Side chain changes in a minibinder against a bacterial Sce7726 family protein

Target, a Sce7726 family protein or possibly one domain of it: MKDIDIRQILLSDLDQKYRSDPDTVIIEELGLCQGISRVDIAVVNGSIHGFEIKSDQDTLKRLPGQVEIYSRSLDEVTLVVGSKHLKEAMNLVPKWWGIITAKETEETTNLSMRRKRKPNPSPDPFAIVQLLWREEVFQALEERGLHSGLASKPRTVLWNKLAECLSFEELGILVRFTLKSRGNWRSDFQQV

Starting binder, 63 residues: MSEEIEALLRRLSPGNRVFFLAAAAPYRGNSGEFDIDDPRLRENFADDEEYRIFREAFKLVQQ

Here is the predicted structure of the unmutated complex.
């Protein structure tokens, strides 16, 4: 069974779970840290819940780096992992990460919960803010009257300013609202 | 992470510390998503000093 089958099953399950919830947006390949990291699937509503897929055919070489970034940037994370990698992967991810086991059969893949996720204990506002594009950050600063002298400044200056000026709750609301708004009228691609 | 690298990272802005962690993550550079030699990289930093510190830390972590 191909790695893409786990993704399609997961997306189908998430679509069914949230189809009656107009406040939920499901995003594939959500960019983190200016787009140099990406999570396979993000469910955005009152939380940002990332899903990372590691099939039996994948290696776990990138997982430690993904743990470091996802654990700063996201409100909840669930690893969807093939049975071959389960034991090793459980040792590599924090205990607050959820775990779904993907058990492949000849005809299908079954997903079963191994561990329920918990809220992120230590999110980082300076990571969360880097989910936004530069123009989105500048617009947010402009709407708040905080943009003076910043129009020509590097992206990091804008991100730091926004993360410093907003409370964690305000920043989370802004980021989730912005992400939900992207999918309504354009092909989404996170900048490199 | 060595004490030398940690000392350099403390001199970066908070956002650029996070960006460094993403750029230097194990196997991240091998994925092709980040290129230390991208001429546009300088644009992420407030000044030449922060850029120099970032590059110095990146060089050390690649040893």
């Amino acid at each position: 069974m191909k790695d893409i089958d786990i993704r399609q099953i997961l997306l189908s399950d998430l679509d069914q779970k949230y189809r009656s919830d107009p406040d939920t947006v499901i995003i594939e390949e959500l960019g983190l840290c200016q787009g140099i990291s990406r999570v396979d699937i993000a469910v955005v509503n009152g939380s940002i819940h990332g899903f990372e897929i590691k099939s039996d055919q994948d290696t776990l070489k990138r997982l430690p780096g993904q743990v470091e970034i996802y654990s700063r940037s996201l409100d909840e994370v669930t690893l969807v992992v093939g049975s071959k990698h389960l034991k090793e992967a459980m040792n590599l991810v924090p205990k607050w990460w959820g775990i779904i086991t993907a058990k492949e059969t000849e005809e299908t893949t079954n997903l079963s919960m191994r561990r329920k996720r918990k809220p992120n204990p230590s999110p980082d506002p300076f990571a969360i803010v880097q989910l936004l594009w530069r123009e989105e950050v500048f617009q947010a600063l402009e709407e708040r009257g905080l943009h003076s002298g910043l129009a020509s400044k590097p992206r990091t200056v804008l991100w730091n300013k926004l993360a410093e000026c907003l409370s964690f709750e305000e920043l989370g609301i802004l980021v989730r609202f912005t992400l939900k708004s992207r999918g309504n009228w354009r092909s989404d691609f996170q900048q490199v | 992470m060595s004490e030398e690298i940690e000392a350099l990272l403390r001199r970066l802005s908070p956002g650029n510390r996070v960006f460094f962690l993403a750029a230097a993550a194990p196997y991240r550079g091998n994925s092709g998503e980040f290129d230390i030699d991208d001429p546009r990289l300088r644009e992420n930093f407030a000044d030449d000093e922060e850029y120099r510190i970032f590059r110095e830390a990146f060089k050390l972590v690649q040893q």

The target site combined helical residues, including E68, I69, R72, F126, A127, Q130, T156 and N160, with loop residues C33 and Q34 and strand residue I36. The binder laid its second helix across this surface, with further contacts from its loops and third helix. All structures and binding effects here came from computational prediction, and none was measured in a laboratory. Each candidate carried mutations in the binder and was compared with the reference, the best design up to that point.

The first candidate was V18E/E43Y. V18 had packed against target F126 and A127, while E43 only grazed target P154 and R155. Predicted affinity fell sharply, and no reliable bound arrangement emerged. Placing a carboxylate against a nonpolar patch probably cost solvation without supplying a partner for the charge, although E43Y may have contributed.

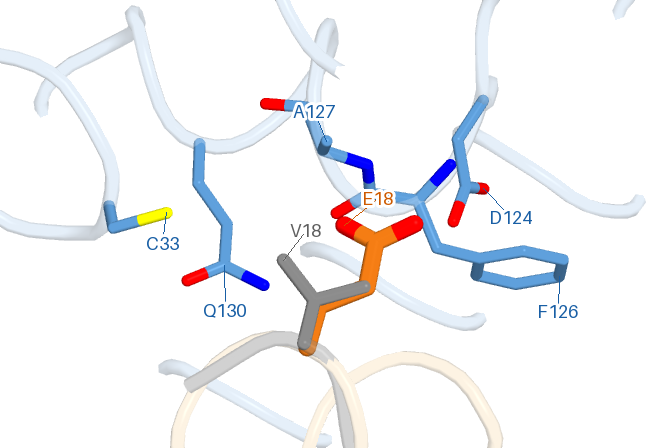
V18E laid onto the earlier design's pose near target F126 and A127, with the old side chain gray, the new one orange and target residues blue. Here and below, any dashes link polar atoms that lie close in one sampled model; the text goes by what most predictions agree on, which may be fewer bonds.

In Y27R/N44T, the tyrosine had made no lasting target contact, whereas the asparagine had hydrogen bonded to target Q34 and R155. The pair was predicted to impair binding. R27 bonded to the backbone of target I36, and T44 used its own backbone to bond to target T156, but both original hydrogen bonds disappeared. Binder N16 also lost its bond to target T156, and V18 its packing on target F126. Threonine may have been too short to replace the amide.

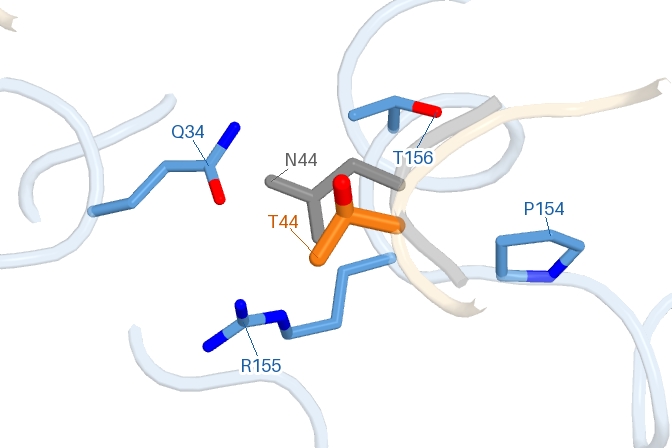
N44T beside target Q34, R155 and T156.

L21M/A22M changed neighbors on the second helix. L21 had rested on target E68 and R72, and A22 on target C33, I36 and I69. Computed binding was essentially unchanged, and the starting design remained the reference. M21 made only faint contact, while M22 kept target C33 and I69 and exchanged I36 for R72 and A127. Flexible methionine apparently found room, with gains and losses roughly cancelling.

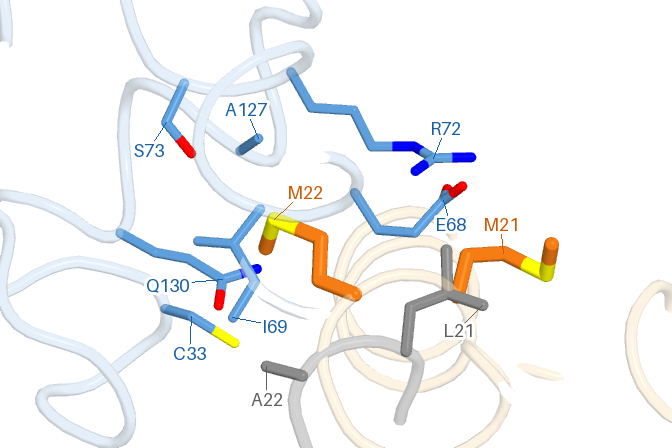
A22M and L21M among target C33, E68, I69, R72 and A127.

S13R/Y27F replaced a serine that hydrogen bonded to target N160, along with the tyrosine that had no steady partner. This candidate scored below the reference in predicted binding. R13 lay against target N160 without the bond, and F27 remained uninvolved. The small hydroxyl probably offered a geometry that the long arginine could not reproduce.

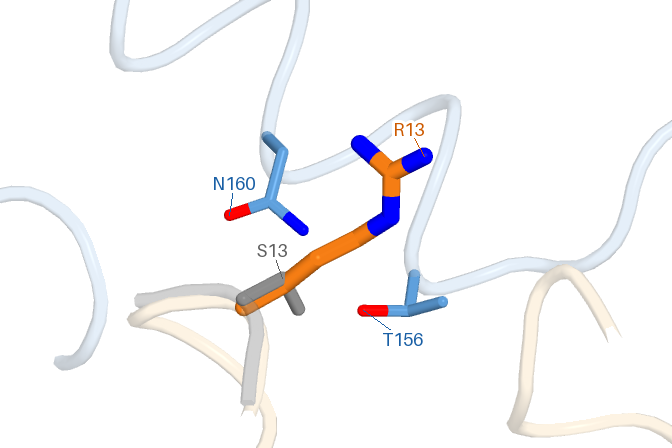
S13R near target T156 and N160.

Next came L21V/A25L, altering the leucine on target E68 and R72 and an alanine without a persistent contact. Computed binding went down. V21 kept both partners and L25 found none, while binder N16 lost its hydrogen bond to target T156 and F34 came away from target I36. These distant losses suggested a shift in how the binder sat, though local contacts did not explain it.

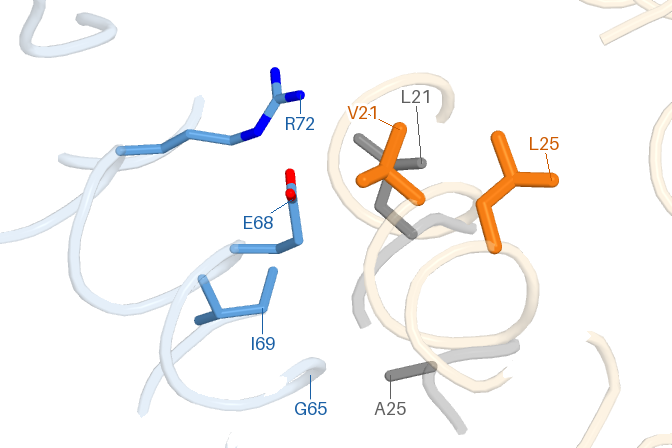
L21V and A25L opposite target G65, E68, I69 and R72.

F19L/A22I/P26T involved three positions on the second helix. F19 had packed against target Q34 and I36, A22 against target C33, I36 and I69, and P26 against nothing consistently. Predicted affinity fell. L19 and T26 merely brushed the target, and I22 no longer reached target I36. Leucine probably covered this surface less well than the flat phenyl ring, and branching at position 22 may have added strain.

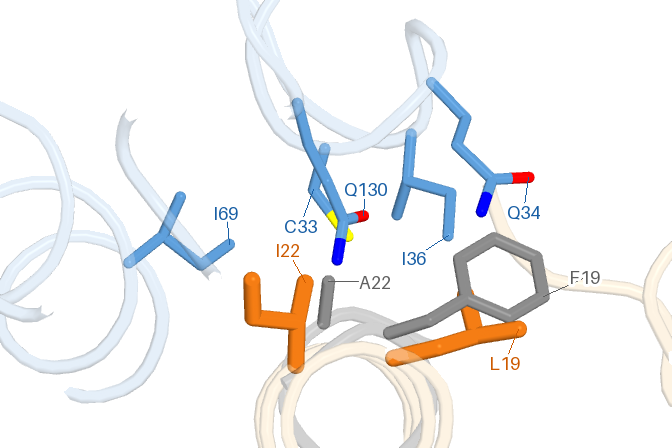
A22I and F19L with target C33, Q34, I36 and I69.

G15V/G32D replaced two glycines. The backbone of G15 had hydrogen bonded to target Q130 and N160, while G32 had no stable contact. The combination was predicted to improve binding and became the reference, so both mutations were carried forward. V15 preserved the backbone bonds and added packing against target F126, Q130, T156, W159 and N160. Binder N16 switched its hydrogen bond from target T156 to Q34. Since D32 stayed clear of the target, the likeliest explanation was that valine filled a space glycine had left empty, although it was not tested alone.

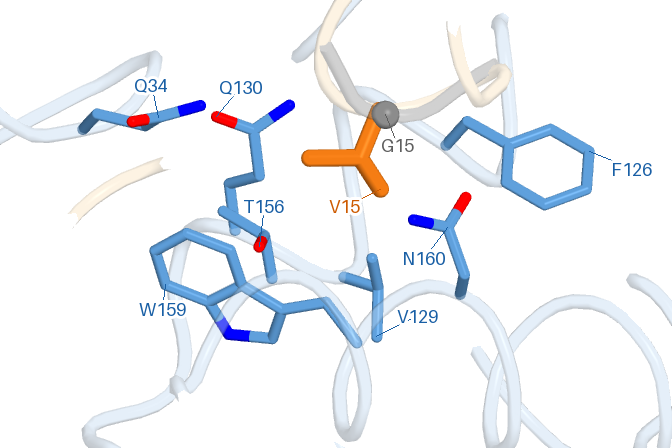
G15V surrounded by target F126, Q130, T156, W159 and N160.

V15I/A46R added one carbon to that valine and replaced an alanine that lightly touched target P154, T156 and V157. Computed binding went down steeply. I15 packed against the same five residues, but its backbone bond to target N160 was lost, as was the bond from binder S13 to N160. R46 gained no firm contact. The extra carbon may have pushed the start of the helix out of hydrogen bonding range.

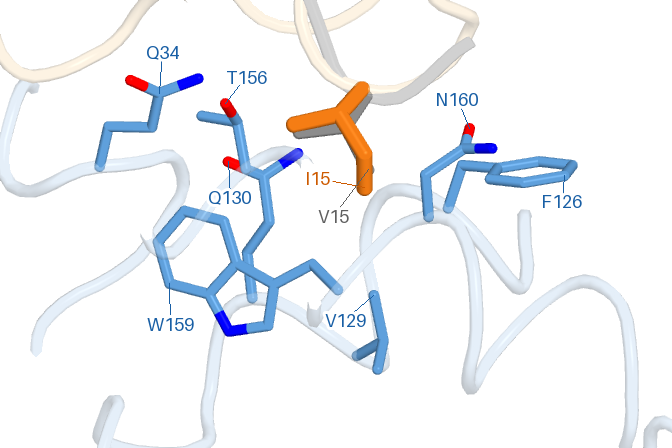
V15I among target F126, Q130, T156, W159 and N160.

In F19G/E43Y, the phenylalanine had by now been packing on target C33, Q34 and I36, and the glutamate just reached target P154. The candidate scored below the reference in predicted affinity. G19 retained only traces of the ring's contacts, Y43 added nothing, and binder N44 stopped packing on target Q34. Glycine probably both left a gap and made the helix less stable.

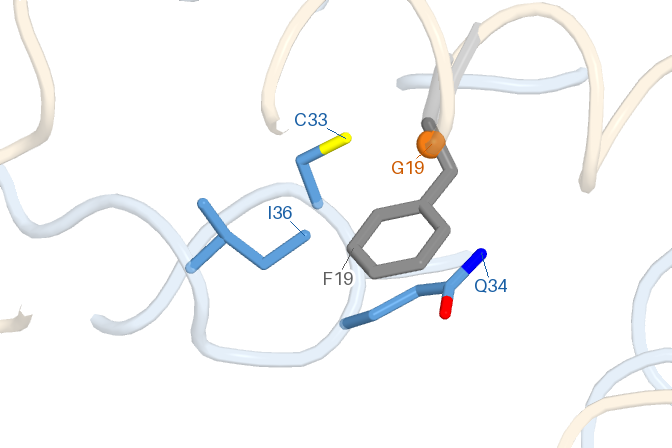
F19G facing target C33, Q34 and I36.

P14Y/F45V exchanged a proline lying on target F126 and a phenylalanine at the fringe of target P154 and T156. It was predicted to impair binding severely, and the complex could not be modelled with confidence. Proline suits the first turn of a helix and offers a compact nonpolar surface, so tyrosine may have disturbed both shape and fit. The smaller residue at 45 could also have weakened the binder's fold.

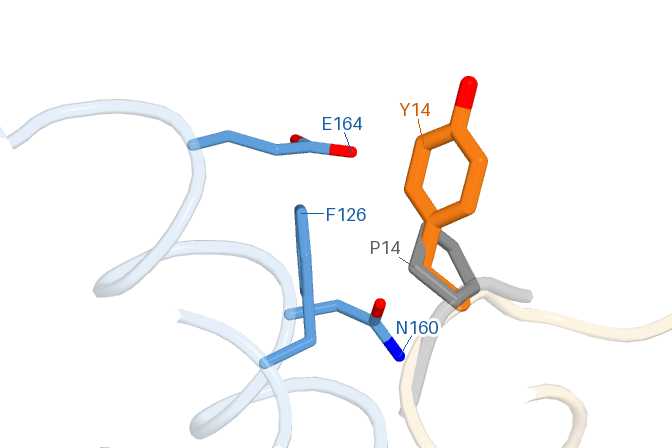
P14Y near target F126 and N160.

L21N/E43R changed two residues with only marginal contacts in this reference, L21 with target E68 and R72 and E43 with target P154. Predicted affinity fell. N21 packed on target E68, and R43 stayed peripheral. The contacts did not account for the decline, though asparagine is less favorable in a helix than leucine.

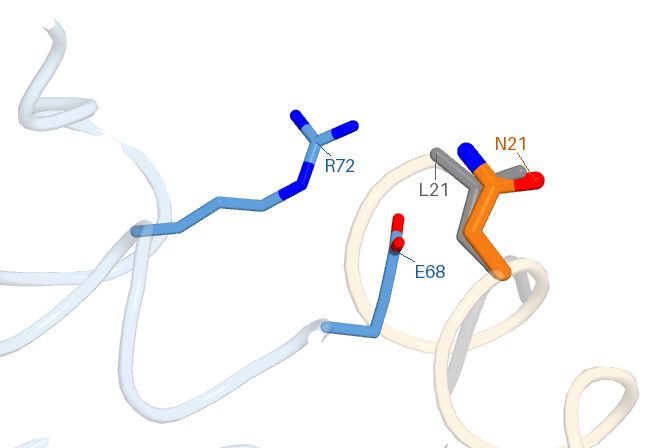
L21N beside target E68 and R72.

V15I/F19W enlarged both the valine enclosed by target F126, W159 and their neighbors and the ring on target C33, Q34 and I36. The result scored far below the reference in computed binding. I15 lost both backbone hydrogen bonds and W19 lost target C33, despite a new salt bridge between binder E33 and target R38. Both isoleucine candidates had now lost backbone bonding, consistent with crowding at position 15.

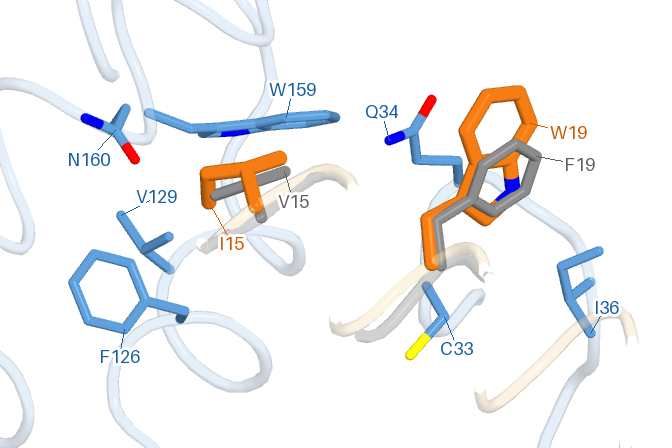
V15I and F19W with target C33, Q34, I36, F126, W159 and N160.

S13Q/V15R/A23V altered the serine bonded to target N160, the enclosed valine, and an alanine that skimmed target I36. Computed binding went down greatly, with no dependable placement of the binder. A long, charged arginine probably could not occupy the valine's space, and glutamine may have forfeited the serine's bond.

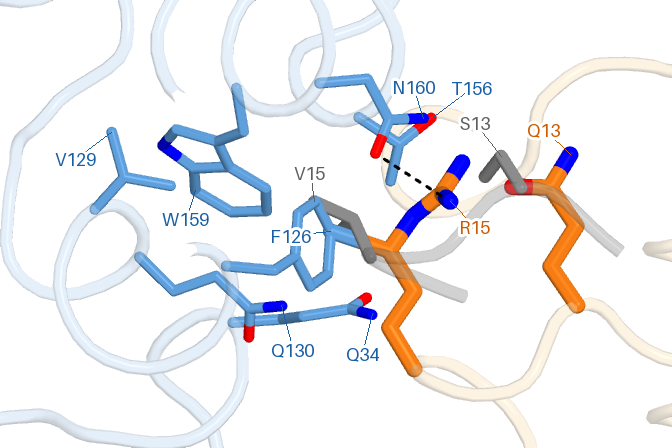
V15R and S13Q near target F126, Q130, W159 and N160.

L21R/P26V/G29S lay farther along the second helix. L21 had only grazed target E68 and R72, and neither P26 nor G29 had held a steady contact. Predicted affinity rose, and this candidate became the reference with all three mutations retained. V26 packed on target I36, S29 hydrogen bonded to the backbone of target G65, and binder A22 and A25 gained packing on target C33 and E68, respectively. Replacing proline and glycine may also have steadied the helix. R21 sat close to the like charge of target R72, so its own value was uncertain.

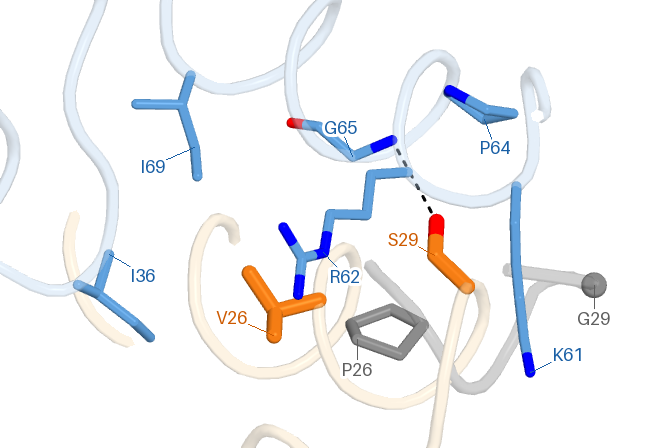
G29S and P26V near target I36, G65 and I69, with the old binder laid onto the new pose.

A22L/N30Q lengthened an alanine packed on target C33 and I69 and an asparagine resting on target K61. Predicted affinity fell a long way. L22 gained no partners, Q30 almost lost target K61, and binder V15 lost its backbone bond to target Q130. Branched leucine may have wedged the helix outward where the more adaptable methionine had been accommodated.

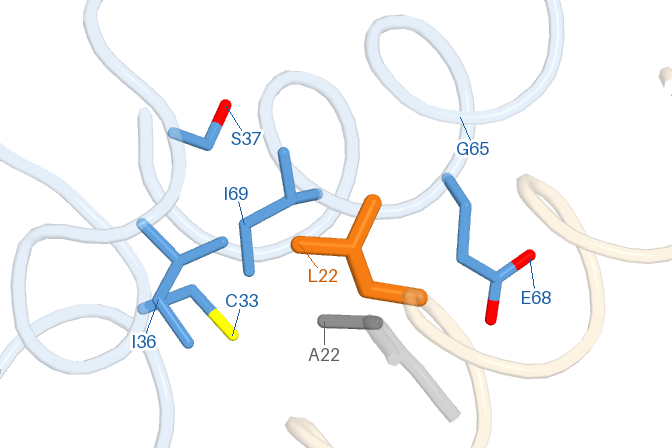
A22L next to target C33, I36 and I69.

P14M/R21A removed the proline on target F126 and the arginine near target R72. The pair was predicted to impair binding heavily and gave no trustworthy pose. Any relief of charge repulsion was evidently insufficient. This second decline involving P14 pointed toward the proline, but a contribution from R21A could not be excluded.

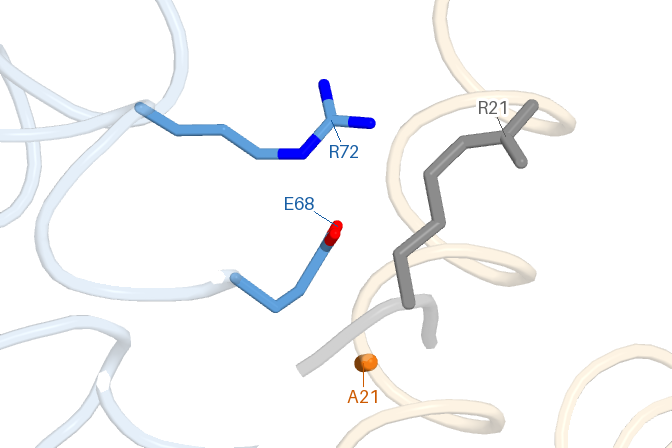
R21A laid onto the earlier design's pose beside target E68 and R72.

In F19A/A25R/E33K, F19 had covered target Q34 and I36, A25 had touched target E68, and E33 had formed a salt bridge with target R62. Computed binding went down. R25 spread across target P64, G65 and E68, but A19 scarcely reached its partners and K33 put a positive charge beside target R62. Lost ring packing and the reversed charge probably outweighed the added surface.

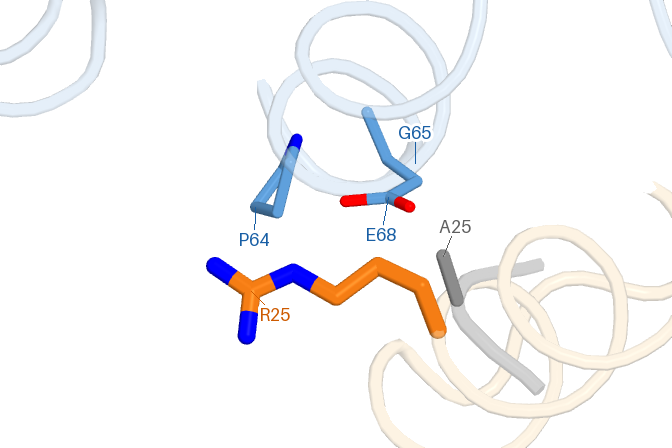
A25R alongside target P64, G65 and E68.

V15Q/F19P/F34W replaced the enclosed valine, the ring on target Q34 and I36, and a loop phenylalanine also on target I36. It scored far below the reference in predicted binding. Q15 hydrogen bonded to target N160 but lost the valine's packing, P19 left target I36, and W34 kept its contact. Binder S13 lost its bond, and P14 and V18 parted from target F126. A polar residue in the pocket and a proline within the helix probably unseated this end of the interface.

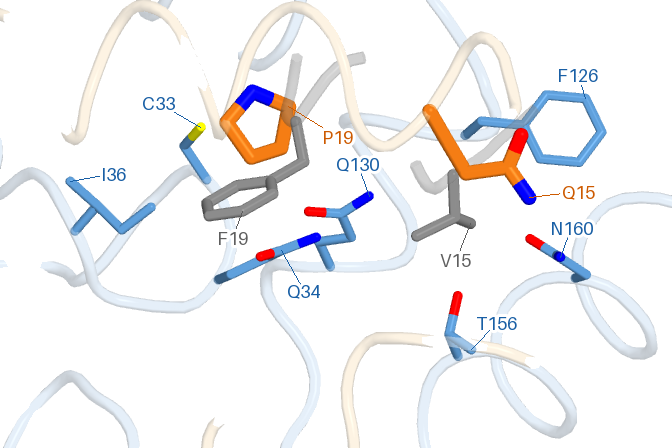
V15Q and F19P with target Q34, I36, F126, Q130 and N160.

The best design overall was therefore G15V/L21R/P26V/G29S/G32D, which had a confidently modelled interface and scored far above the starting binder in predicted affinity.

Final binder: MSEEIEALLRRLSPVNRVFFRAAAAVYRSNSDEFDIDDPRLRENFADDEEYRIFREAFKLVQQ

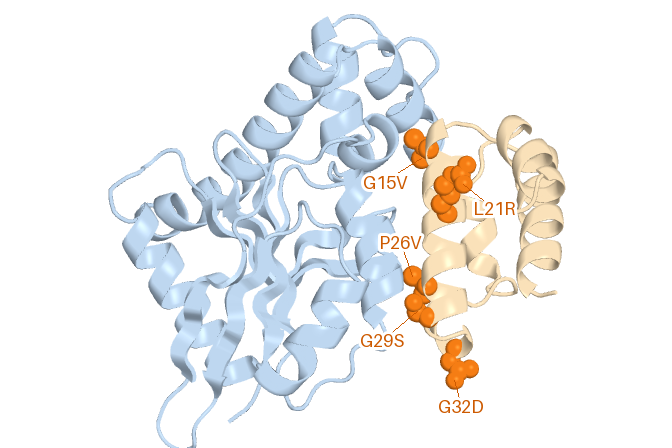
The whole final complex, with the target pale blue, the binder pale orange and the side chains that differ from the start shown as orange spheres.

The predictions favored a close fit at the start of the binder's second helix: serine at 13 bonding to target N160, proline at 14 and a nonpolar valine at 18 on target F126, and valine at 15 filling the space by target W159 while keeping its backbone bonds to target Q130 and N160. Farther along, they favored phenylalanine at 19 over target Q34 and I36, alanine at 22 against target C33 and I69, valine at 26 on target I36, and serine at 29 reaching the backbone of target G65. An acidic residue at 33 complemented target R62, and asparagine at 44 bonded to target Q34.

The changes to avoid were anything larger or more polar than valine at 15, charge at 18, bulky branched residues at 22, positive charge at 33, and replacement of P14 or F19. Because mutations always came in groups, these preferences remained inferences, best supported at binder positions 15 and 19, where several different replacements pointed the same way.